Interviewer: The target is holo-[acyl-carrier-protein] synthase from Paramagnetospirillum magneticum: MIIGLGNDLVDIRRIEDSLERFGERFIAKVFTEAERATAERRSGRARSGAYAKRFAAKEALVKALGKDGVSWRDIEVANDGDGRPFLSLSGGAAALLARRIPAGMIARLHLSLSDDYPLAQAVVIVEAQPA

The starting binder is an antibody Fv: VH: QITLKESGPTLVKPTQTLTLTCTFSGFSLSTRGVTVSWIRQPPGKALEWLALIFHNDKQRNNPSLKSRLTVTKDTSKNQVVLTMTNMDPVDTATYYCARSTRDVDLDYWGQGTLVTVSS VL: DIQMTQSPSSLSTSVGDRVTITCRASQGIIDYLAWYQQKPGKAPKLLIYEASILASGVASRFSGSGSGTDFTFTISSLQPEDVATYFCQQYYLGIQTFGQGTKLEIK

In silico complex, binder last:
């Protein structure tokens, strides 16, 4: 059963501004080392878009769970063996998800990302399934 | 010593265009991450951010005033210029310029200049 | 737009007292929050940035804490020269918004 849905639309130019002004300190506050490594394989708008999509994914997950206050680094966009993005939660984000899932069920997270400059978007669905 | 100073007219009529100059010393707007912002404060009211300009000439404007505001700079003169069109009596305020760096936000301010908009 | 809600709007207390002012953002701003002191007829003065970092030359009785949406500013022991209006300000993602201010008075 679906227990949450989140959508976030990000102006990539705002991410560019934070990268320009704050540099690596902004990256370190928001993104994991794995996310940084993935985004830094790109340059120019592709680099900014990669960061913005990951930012949107974190916002979308927070909206799907209905709570703020988790660390952005606890919500990671990772890639599977086919290069498809998925969410990997740790720390406070994982704890929050666990509280939302009924006893005897497991969580399944669905993630979709898109960007077309200057916009990036993420959609997150939180689903509970029988163990 | 880092200083900023606002200059320009103190009285404008409704519909006129306001031009204010921020002249600064002790830092360079060419340094990456440095910005200069314009902020105003109507008498007895809260501070309102108007706009900023980056070292690379990008500007960002308050969305509620976006079409009225232009910010430009002259790095050789250490100046940032605010232009605000179609002035109205509600725009009466003290206007400040202030700088930010990569690490610190609005750490040095000008003394401010009161601009009165009336017939 | 990210709205900043400051509380209280005014405060009257005694020299030596601990003062607490709060600021709440309408959405998460990480720690991109600053606190300013403004005395009548003067420009604001930066006290704290990144929610908790004391600006250069600022007295150690001032402090800040918080992250996300909820932020606190504290004066550990109020001094006569601390009479002013205090503003919070968010500077997340290039857009800036100020709280409405808190007037601090002595008795």
């Amino acid at each position: 059963m679906i227990i949450g849905l989140g959508n976030d639309l990000v102006d990539i130019r705002r991410i560019e501004d934070s990268l320009e002004r704050f540099g690596e300190r902004f990256i370190a506050k928001v993104f994991t080392e794995a996310e940084r490594a993935t985004a830094e394989r790109r340059s120019g708008r592709a680099r900014s878009g990669a960061y913005a999509k990951r930012f949107a994914a974190k916002e979308a997950l927070v909206k799907a769970l209905g709570k703020d206050g988790v660390s952005w680094r606890d919500i990671e966009v990772a890639n599977d063996g086919d290069g498809r993005p998925f969410l990997s939660l740790s720390g406070g984000a994982a704890a929050l998800l666990a509280r939302r899932i009924p006893a005897g069920m497991i969580a399944r997270l669905h993630l979709s990302l898109s960007d077309d400059y200057p916009l990036a978007q993420a959609v997150v669905i939180v689903e509970a399934q029988p163990a | 010593q880092i200083t900023l100073k606002e200059s320009g007219p103190t009285l404008v009529k409704p519909t006129q265009t306001l031009t204010l100059t921020c002249t600064f010393s002790g830092f360079s707007l060419s340094t990456r991450g440095v910005t200069v912002s314009w902020i105003r404060q109507p008498p007895g009211k809260a501070l309102e951010w108007l706009a900023l300009i980056f070292h690379n000439d990008k500007q960002r404007n308050n969305p509620s005033l976006k079409s009225r505001l232009t910010v430009t700079k002259d790095t050789s003169k250490n100046q940032v210029v605010l232009t605000m069109t179609n002035m109205d009596p509600v725009d009466t305020a003290t206007y400040y310029c202030a700088r930010s760096t990569r690490d610190v936000d609005l750490d040095y301010w000008g003394q401010g200049t009161l601009v009165t908009v009336s017939s | 737009d990210i709205q900043m809600t400051q509380s209280p709007s005014s405060l009257s207390t005694s020299v030596g007292d601990r003062v607490t002012i709060t600021c709440r953002a309408s959405q998460g701003i990480i720690d991109y929050l600053a606190w300013y002191q403004q005395k009548p007829g003067k420009a604001p003065k930066l006290l704290i940035y990144e929610a908790s970092i004391l600006a250069s030359g600022v007295a150690s009785r001032f402090s800040g804490s918080g992250s996300g949406t909820d932020f606190t500013f504290t004066i550990s022991s109020l001094q006569p020269e601390d009479v002013a209006t205090y503003f919070c300000q968010q500077y997340y993602l290039g857009i800036q918004t100020f709280g409405q201010g808190t007037k601090l008075e002595i008795k």

What does the site look like?

Designer: It is mostly helical. The heavy chain meets the target's acidic Asp17 and Glu20 and basic Arg21 and Arg25. The light chain covers an aromatic patch of Phe22, Phe26, Phe55 and Trp72, and pairs with Lys29. Binder residues carry H: or L:, target residues have no prefix, and numbering is sequential along each chain. All structures and outcomes here are computed predictions, untested by experiment.

Interviewer: What does H:Asp103Glu + L:Ile95Leu do?

Designer: H:Asp103 forms a salt bridge with Arg25, and L:Ile95 grazes Arg14. The mutant ranks level with the start, which stays the best design so far. The glutamate rests against Arg25 without the bridge, while the leucine packs against Arg14, so gains and losses may cancel.

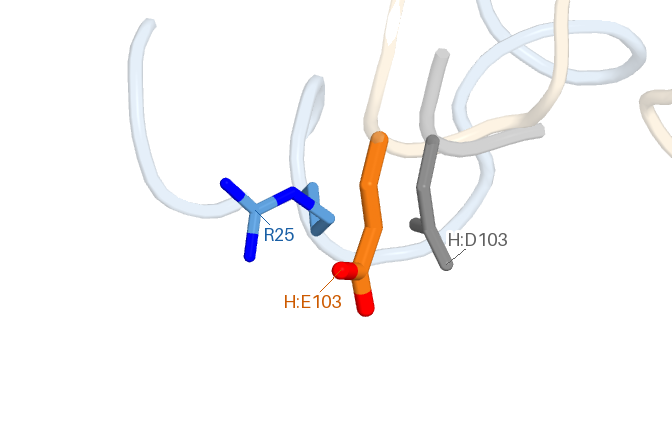
H:Asp103Glu beside Arg25, with the old side chain gray, the new one orange and target residues blue. Only one of the repeated predictions is pictured each time, with dashes for its possible hydrogen bonds; the discussion ignores those that don't recur across predictions.

Interviewer: And H:Ser100Trp + L:Tyr32Ile?

Designer: H:Ser100 hardly reaches Arg21, whereas L:Tyr32 lies against Phe22, Phe26 and Lys29. The modelled interface deteriorates. The tryptophan picks up Arg21 and Phe22, but the isoleucine keeps only Lys29. Removing a ring from the aromatic patch is a plausible cost, though either change could be responsible.

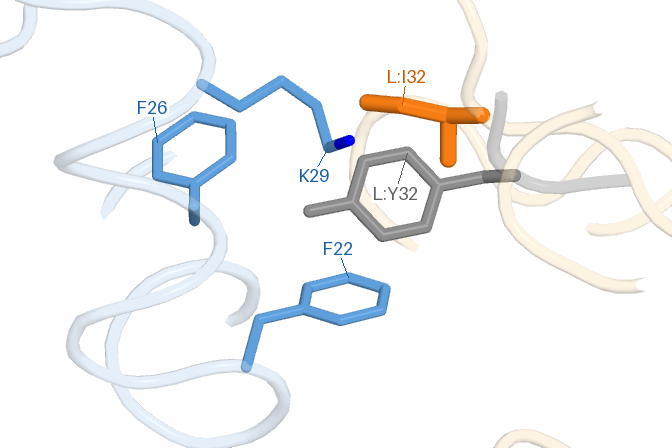
L:Tyr32Ile with Phe22, Phe26 and Lys29.

Interviewer: What about H:Arg32Lys + L:Tyr32Phe?

Designer: H:Arg32 pairs with Glu20, and L:Tyr32 has the packing just described. The ranking hardly moves. The lysine only brushes Glu20, while phenylalanine preserves the tyrosine's contacts, suggesting that the ring matters more than its hydroxyl.

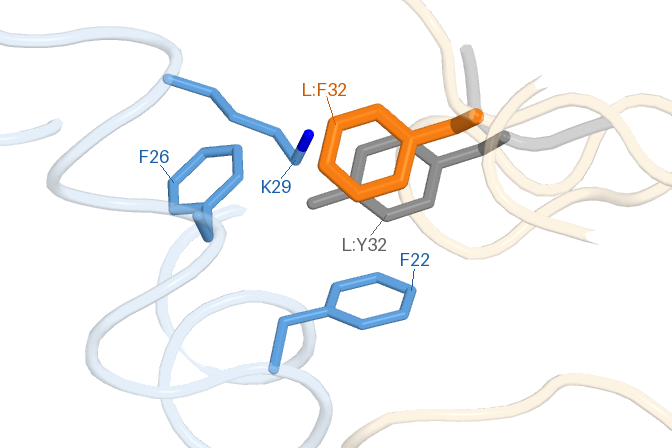
L:Tyr32Phe with Phe22, Phe26 and Lys29.

Interviewer: How does H:Arg32Tyr + L:Leu93Asn fare?

Designer: This replaces the arginine paired with Glu20 and a leucine nestled against Arg14, Phe26 and Phe55. It ranks far lower. The binder cannot be placed reliably, so there are no new contacts to interpret. A polar amide probably suits those phenylalanines poorly, but the tyrosine may contribute too.

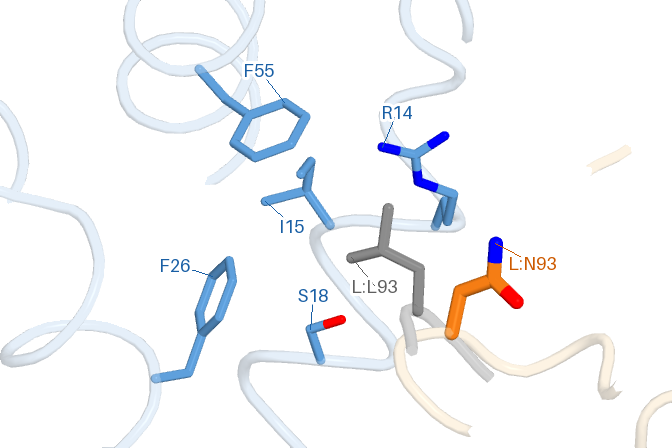
L:Leu93Asn among Arg14, Ile15, Ser18, Phe26 and Phe55.

Interviewer: What happens with H:Arg32Lys + H:Val36Leu + L:Tyr32Phe?

Designer: H:Arg32 bridges to Glu20, H:Val36 has no consistent target contact, and L:Tyr32 sits on the aromatic patch. The mutant ties with the start. Phenylalanine again keeps the packing, and neither new heavy-chain residue steadily engages the target. H:Asn56 and H:Lys58 take up Glu20, which may make the arginine dispensable.

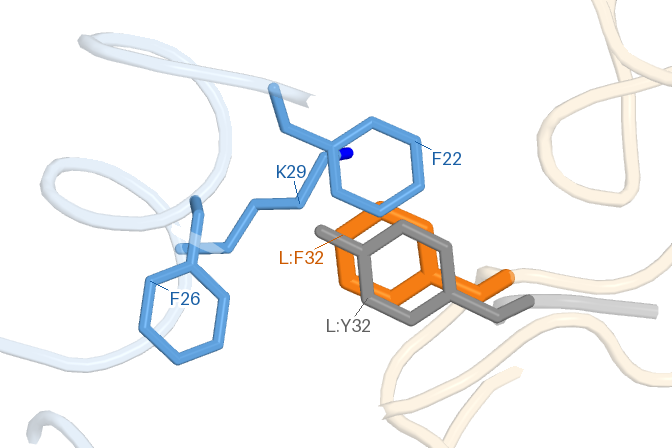
L:Tyr32Phe beside Phe22, Phe26 and Lys29.

Interviewer: And H:His55Trp + L:Asp31Thr?

Designer: H:His55 lies against Glu20 and hydrogen-bonds to it, while L:Asp31 pairs with Lys29. This one ranks lower. The tryptophan scarcely meets Glu20, and the threonine offers Lys29 a hydrogen bond in place of a salt bridge. Backbone hydrogen bonds from H:Thr101 and H:Val104 to Arg21 also disappear, so the cost may be spread around.

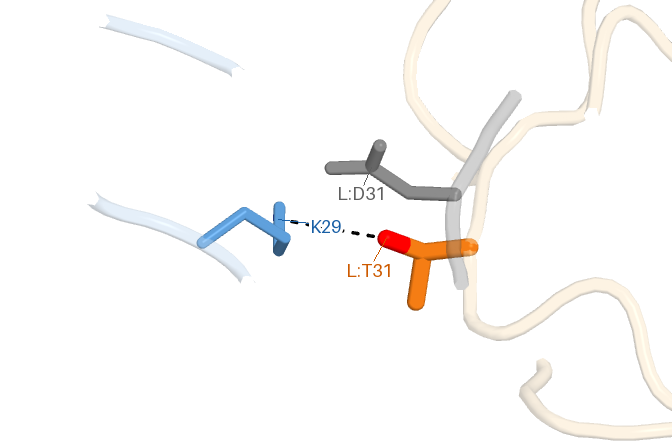
L:Asp31Thr next to Lys29.

Interviewer: What if the pair is H:His55Trp + L:Tyr32Phe?

Designer: The histidine bonds to Glu20, and the tyrosine covers Phe22, Phe26 and Lys29. Again the modelled interface deteriorates. Phenylalanine keeps its packing, but the tryptophan touches Glu20 without a hydrogen bond. Since L:Tyr32Phe is tolerated in other mutants, suspicion falls on the tryptophan, perhaps too bulky and rigid for this polar spot.

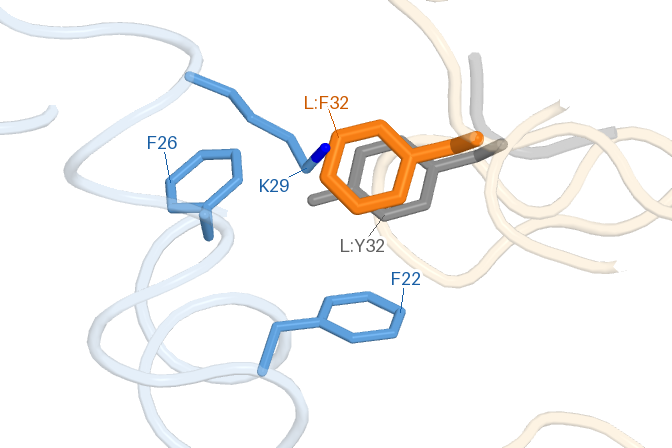
L:Tyr32Phe against Phe22, Phe26 and Lys29.

Interviewer: What comes of H:Asn56Ser + L:Tyr92His + L:Ile95Leu?

Designer: H:Asn56 grazes Glu20, L:Tyr92 rests on Phe55, and L:Ile95 grazes Arg14. The mutant ranks higher and becomes the best design so far. The serine hydrogen-bonds to Glu20 and H:Lys58 forms a salt bridge with it, taking over from H:Arg32 and H:His55. The two light-chain positions keep similar contacts. Reorganization around Glu20 may explain the gain, though no change is isolated.

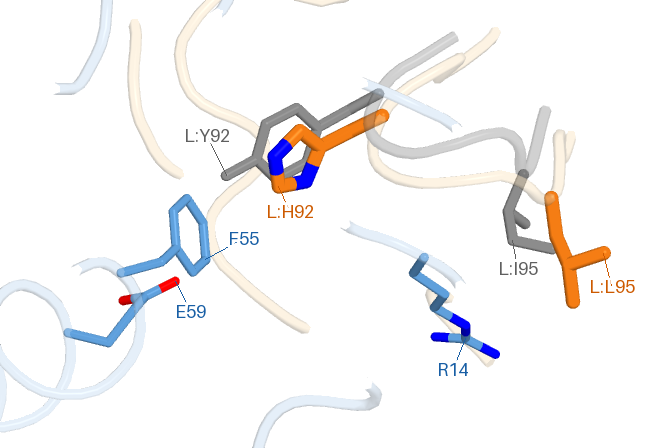
L:Tyr92His + L:Ile95Leu with Arg14, Phe55 and Glu59.

Interviewer: From that design, what does H:His55Arg + H:Arg60Trp + H:Asp105Trp do?

Designer: H:His55 now only brushes Glu20, while H:Arg60 pairs with Asp17 and H:Asp105 with Arg21. The modelled interface deteriorates sharply, leaving no trustworthy placement. Two large rings in place of two charged partners may be more than this polar surface can accommodate.

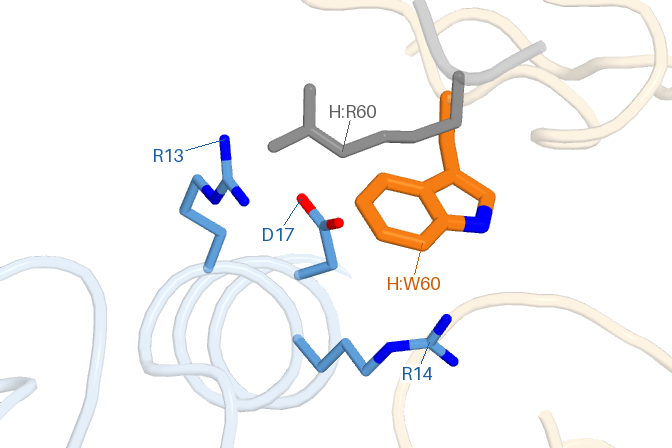
H:Arg60Trp near Arg13, Arg14 and Asp17.

Interviewer: And H:Asp103Glu + H:Asp105Tyr + L:Gly94Gln?

Designer: The aspartates bridge to Arg25 and Arg21 respectively, and L:Gly94 skims Arg14, Asp17 and Ser18. The ranking is essentially unchanged, and nothing is kept. Both bridges fade to glancing contacts, but the glutamine packs against Arg14, and H:Arg102 against Arg21 and Phe22. That packing may compensate.

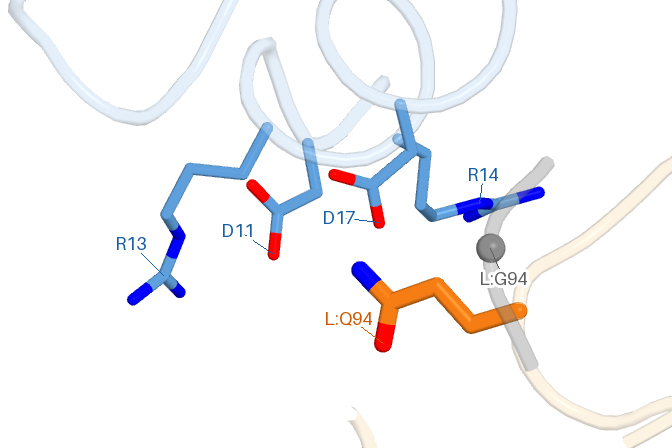
L:Gly94Gln with Asp11, Arg13, Arg14 and Asp17.

Interviewer: How about H:Asp103Glu + L:Leu95Ile?

Designer: H:Asp103 packs and pairs with Arg25, and L:Leu95 just reaches Arg14. This also ranks level with the best design so far. The glutamate retains only the packing, and the isoleucine makes no steady contact. Neither position seems sensitive to such conservative swaps.

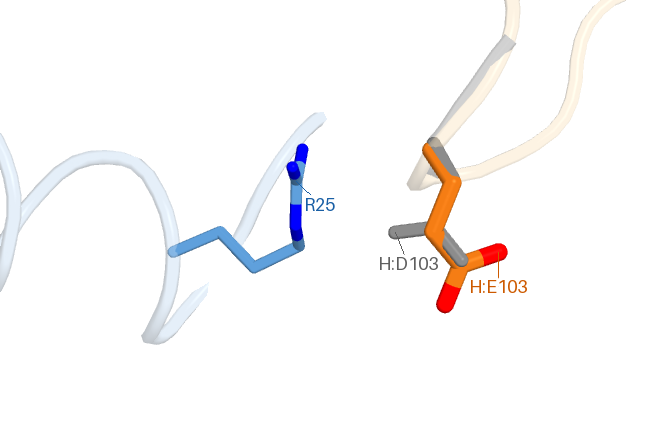
H:Asp103Glu next to Arg25.

Interviewer: What of H:Phe54Trp + L:Ile30Gln + L:Gly94Gln?

Designer: H:Phe54 lies across Asp17 and Glu20, L:Ile30 against Lys29 and Trp72, and L:Gly94 makes only light contact. The mutant ranks much lower. H:Trp54 keeps the packing and L:Gln94 gains a hydrogen bond to Arg21, but L:Gln30 merely skims Val30 and Trp72. Lost hydrophobic contact there may matter, although the contacts do not explain so large a drop.

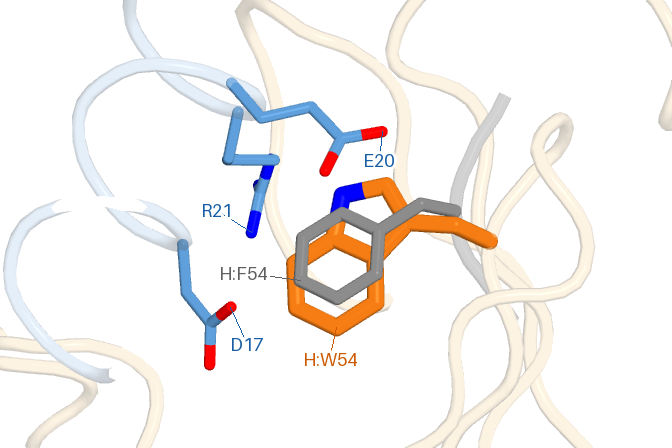
H:Phe54Trp with Asp17, Glu20 and Arg21.

Interviewer: And L:Ile30Gln + L:Leu93Met?

Designer: L:Ile30 touches Lys29 and Trp72, and L:Leu93 here touches Arg14, Ile15 and Phe26. The modelled interface deteriorates. Methionine keeps those contacts and adds Phe55, while glutamine holds Trp72 but loses Lys29. L:Tyr32 also comes off Phe22. Both mutants carrying L:Ile30Gln rank lower, hinting that a nonpolar side chain suits that position.

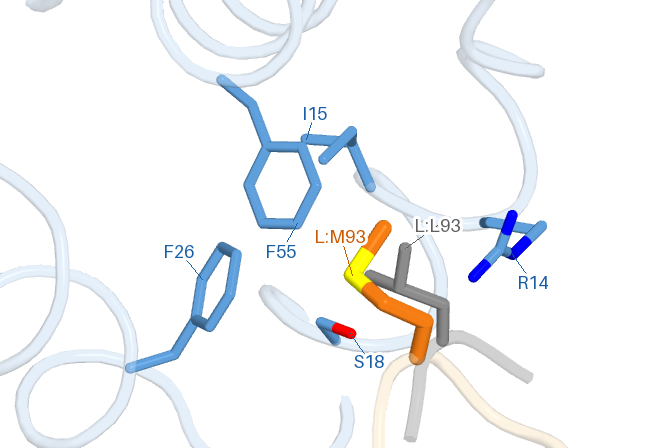
L:Leu93Met among Arg14, Ile15, Ser18, Phe26 and Phe55.

Interviewer: Where does H:Asp103Glu + H:Asp105Asn land?

Designer: These aspartates form the salt bridges to Arg25 and Arg21. The modelled interface improves, making this the best design so far. H:Glu103 lies along Arg25, H:Asn105 hydrogen-bonds to Arg21, and H:Val104 regains its backbone hydrogen bond to Arg21. That arginine may be well served by neutral hydrogen bonds. Earlier ties involving H:Asp103Glu point toward the asparagine or the combination, without settling which.

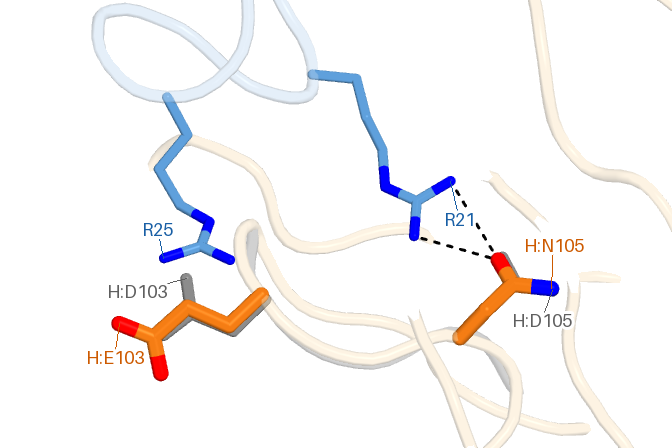
H:Asp103Glu + H:Asp105Asn with Arg21 and Arg25.

Interviewer: On that background, what about H:Glu103Asp + L:His92Tyr?

Designer: H:Glu103 rests on Arg25 and L:His92 on Phe55. Restoring the original residues leaves the ranking about the same, so neither is adopted. The Arg25 salt bridge returns and the tyrosine hydrogen-bonds to Glu59, but L:Leu93 loses Phe26 and Phe55. The added polar contacts may be offset by lost packing.

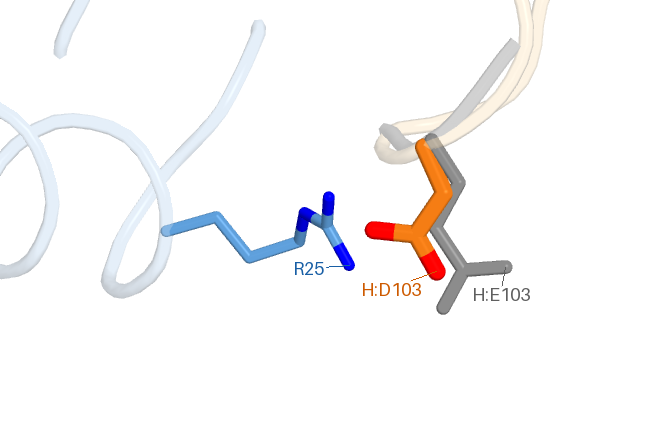
H:Glu103Asp beside Arg25.

Interviewer: What does H:Arg32Pro + H:His55Arg do?

Designer: H:Arg32 has no steady target contact by now, and H:His55 lies against Glu20. The mutant ranks slightly higher and is carried forward as the best design so far. The proline makes no steady contact and the arginine only grazes Glu20, but H:Ser56 adds a backbone hydrogen bond to Glu20. The small gain may be indirect, through loop shape.

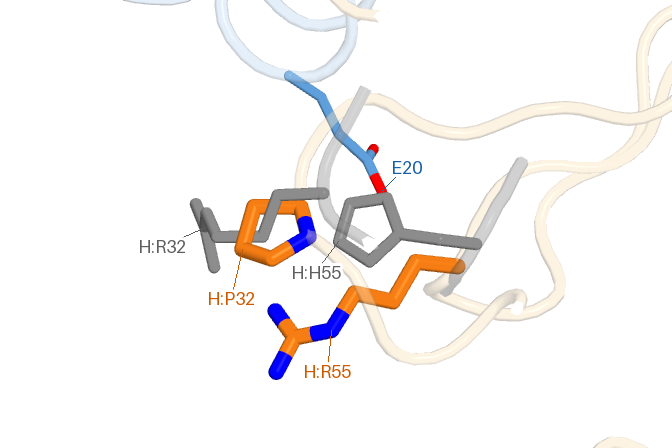
H:Arg32Pro + H:His55Arg near Glu20.

Interviewer: And H:Phe54Arg + H:Thr101Lys?

Designer: H:Phe54 covers Asp17 and Glu20, and H:Thr101 makes a backbone hydrogen bond to Arg21. This ranks far lower, with no dependable placement of the binder. Losing the ring, or adding positive charges near Arg21, could be the cause.

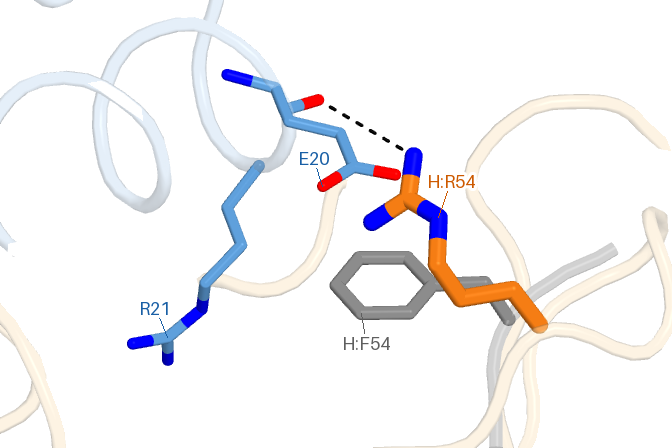
H:Phe54Arg with Glu20 and Arg21, the old binder laid onto the new pose.

Interviewer: How does H:Phe54Tyr + L:Asp31Tyr + L:Gly94His fare?

Designer: H:Phe54 spans Asp17 and Glu20, L:Asp31 packs and pairs with Lys29, and L:Gly94 brushes Asp17. The modelled interface deteriorates greatly. The histidine hydrogen-bonds to Asp17, but H:Tyr54 keeps only Glu20, and L:Tyr31 touches Lys29 with no charge to pair. H:Lys58 also loses its bridges to Asp17 and Glu20. Disrupted charge pairing on both chains probably contributes.

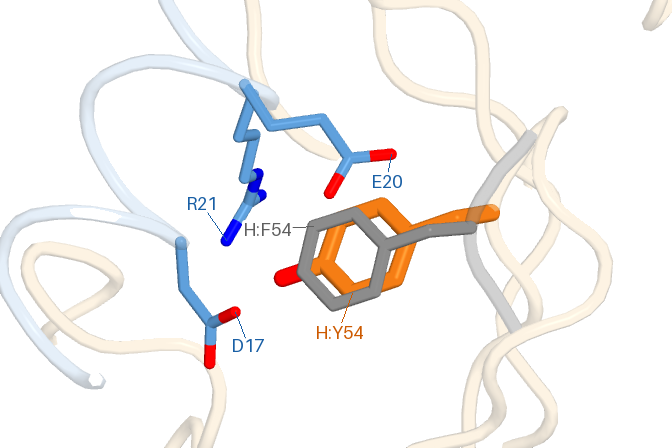
H:Phe54Tyr with Asp17, Glu20 and Arg21.

Interviewer: What about H:Arg55His + H:Arg60Asn + H:Glu103Gly?

Designer: H:Arg55 grazes Glu20, H:Arg60 bridges to Asp17, and H:Glu103 rests on Arg25. The mutant ranks about the same and is not kept. The histidine packs against Glu20, the asparagine hydrogen-bonds to Asp17, and the glycine hardly meets Arg25. A neutral partner for Asp17 apparently suffices here, though the contacts do not explain why other losses, including the H:Lys58 bridge to Glu20, cost so little.

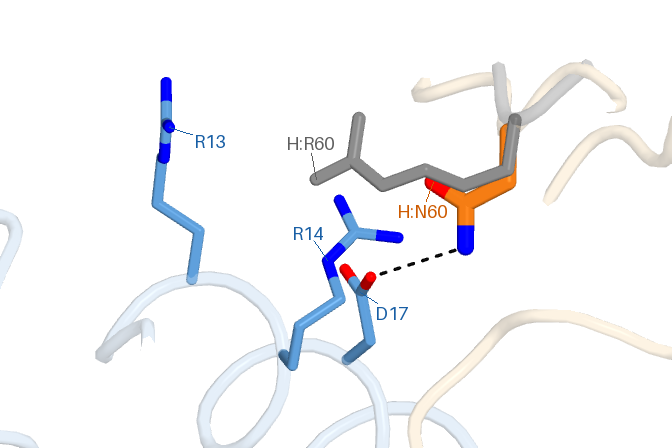
H:Arg60Asn near Arg13, Arg14 and Asp17.

Interviewer: Which design is best overall?

Designer: It carries H:Arg32Pro + H:His55Arg + H:Asn56Ser + H:Asp103Glu + H:Asp105Asn + L:Tyr92His + L:Ile95Leu. It ranks far higher than the start, and its interface is predicted with confidence. Its sequence is: VH: QITLKESGPTLVKPTQTLTLTCTFSGFSLSTPGVTVSWIRQPPGKALEWLALIFRSDKQRNNPSLKSRLTVTKDTSKNQVVLTMTNMDPVDTATYYCARSTREVNLDYWGQGTLVTVSS VL: DIQMTQSPSSLSTSVGDRVTITCRASQGIIDYLAWYQQKPGKAPKLLIYEASILASGVASRFSGSGSGTDFTFTISSLQPEDVATYFCQQYHLGLQTFGQGTKLEIK

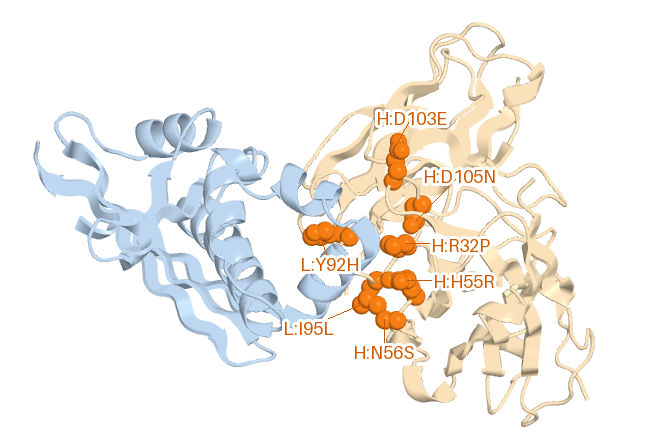
The whole final complex, with the target pale blue, the binder pale orange and side chains that differ from the start as orange spheres.

Interviewer: So what does this target want from a binder?

Designer: Over the aromatic patch, the predictions favor a ring at L:32, either tyrosine or phenylalanine, and aliphatic residues at L:30 and L:93. L:Tyr91 adds packing against Phe22, and the acidic L:Asp31 and L:Glu50 pair with Lys29.

Along Asp17 and Glu20, they favor H:Phe54 accompanied by polar partners: a small hydrogen-bonding H:Ser56, a basic H:Lys58, and arginine or asparagine at H:60. Arg21 is well met by H:Asn105 and backbone hydrogen bonds involving H:Thr101 and H:Val104. H:32 and H:103 accept varied residues, and their starting salt bridges appear optional.

The predictions disfavor tryptophan at H:55, polar amides at L:30 or L:93, paired tryptophans at H:60 and H:105, and replacing H:Phe54 or L:Asp31. These lessons are inferred from combined changes, but every mutant replacing H:Phe54 ranks far lower, even with another aromatic ring in its place.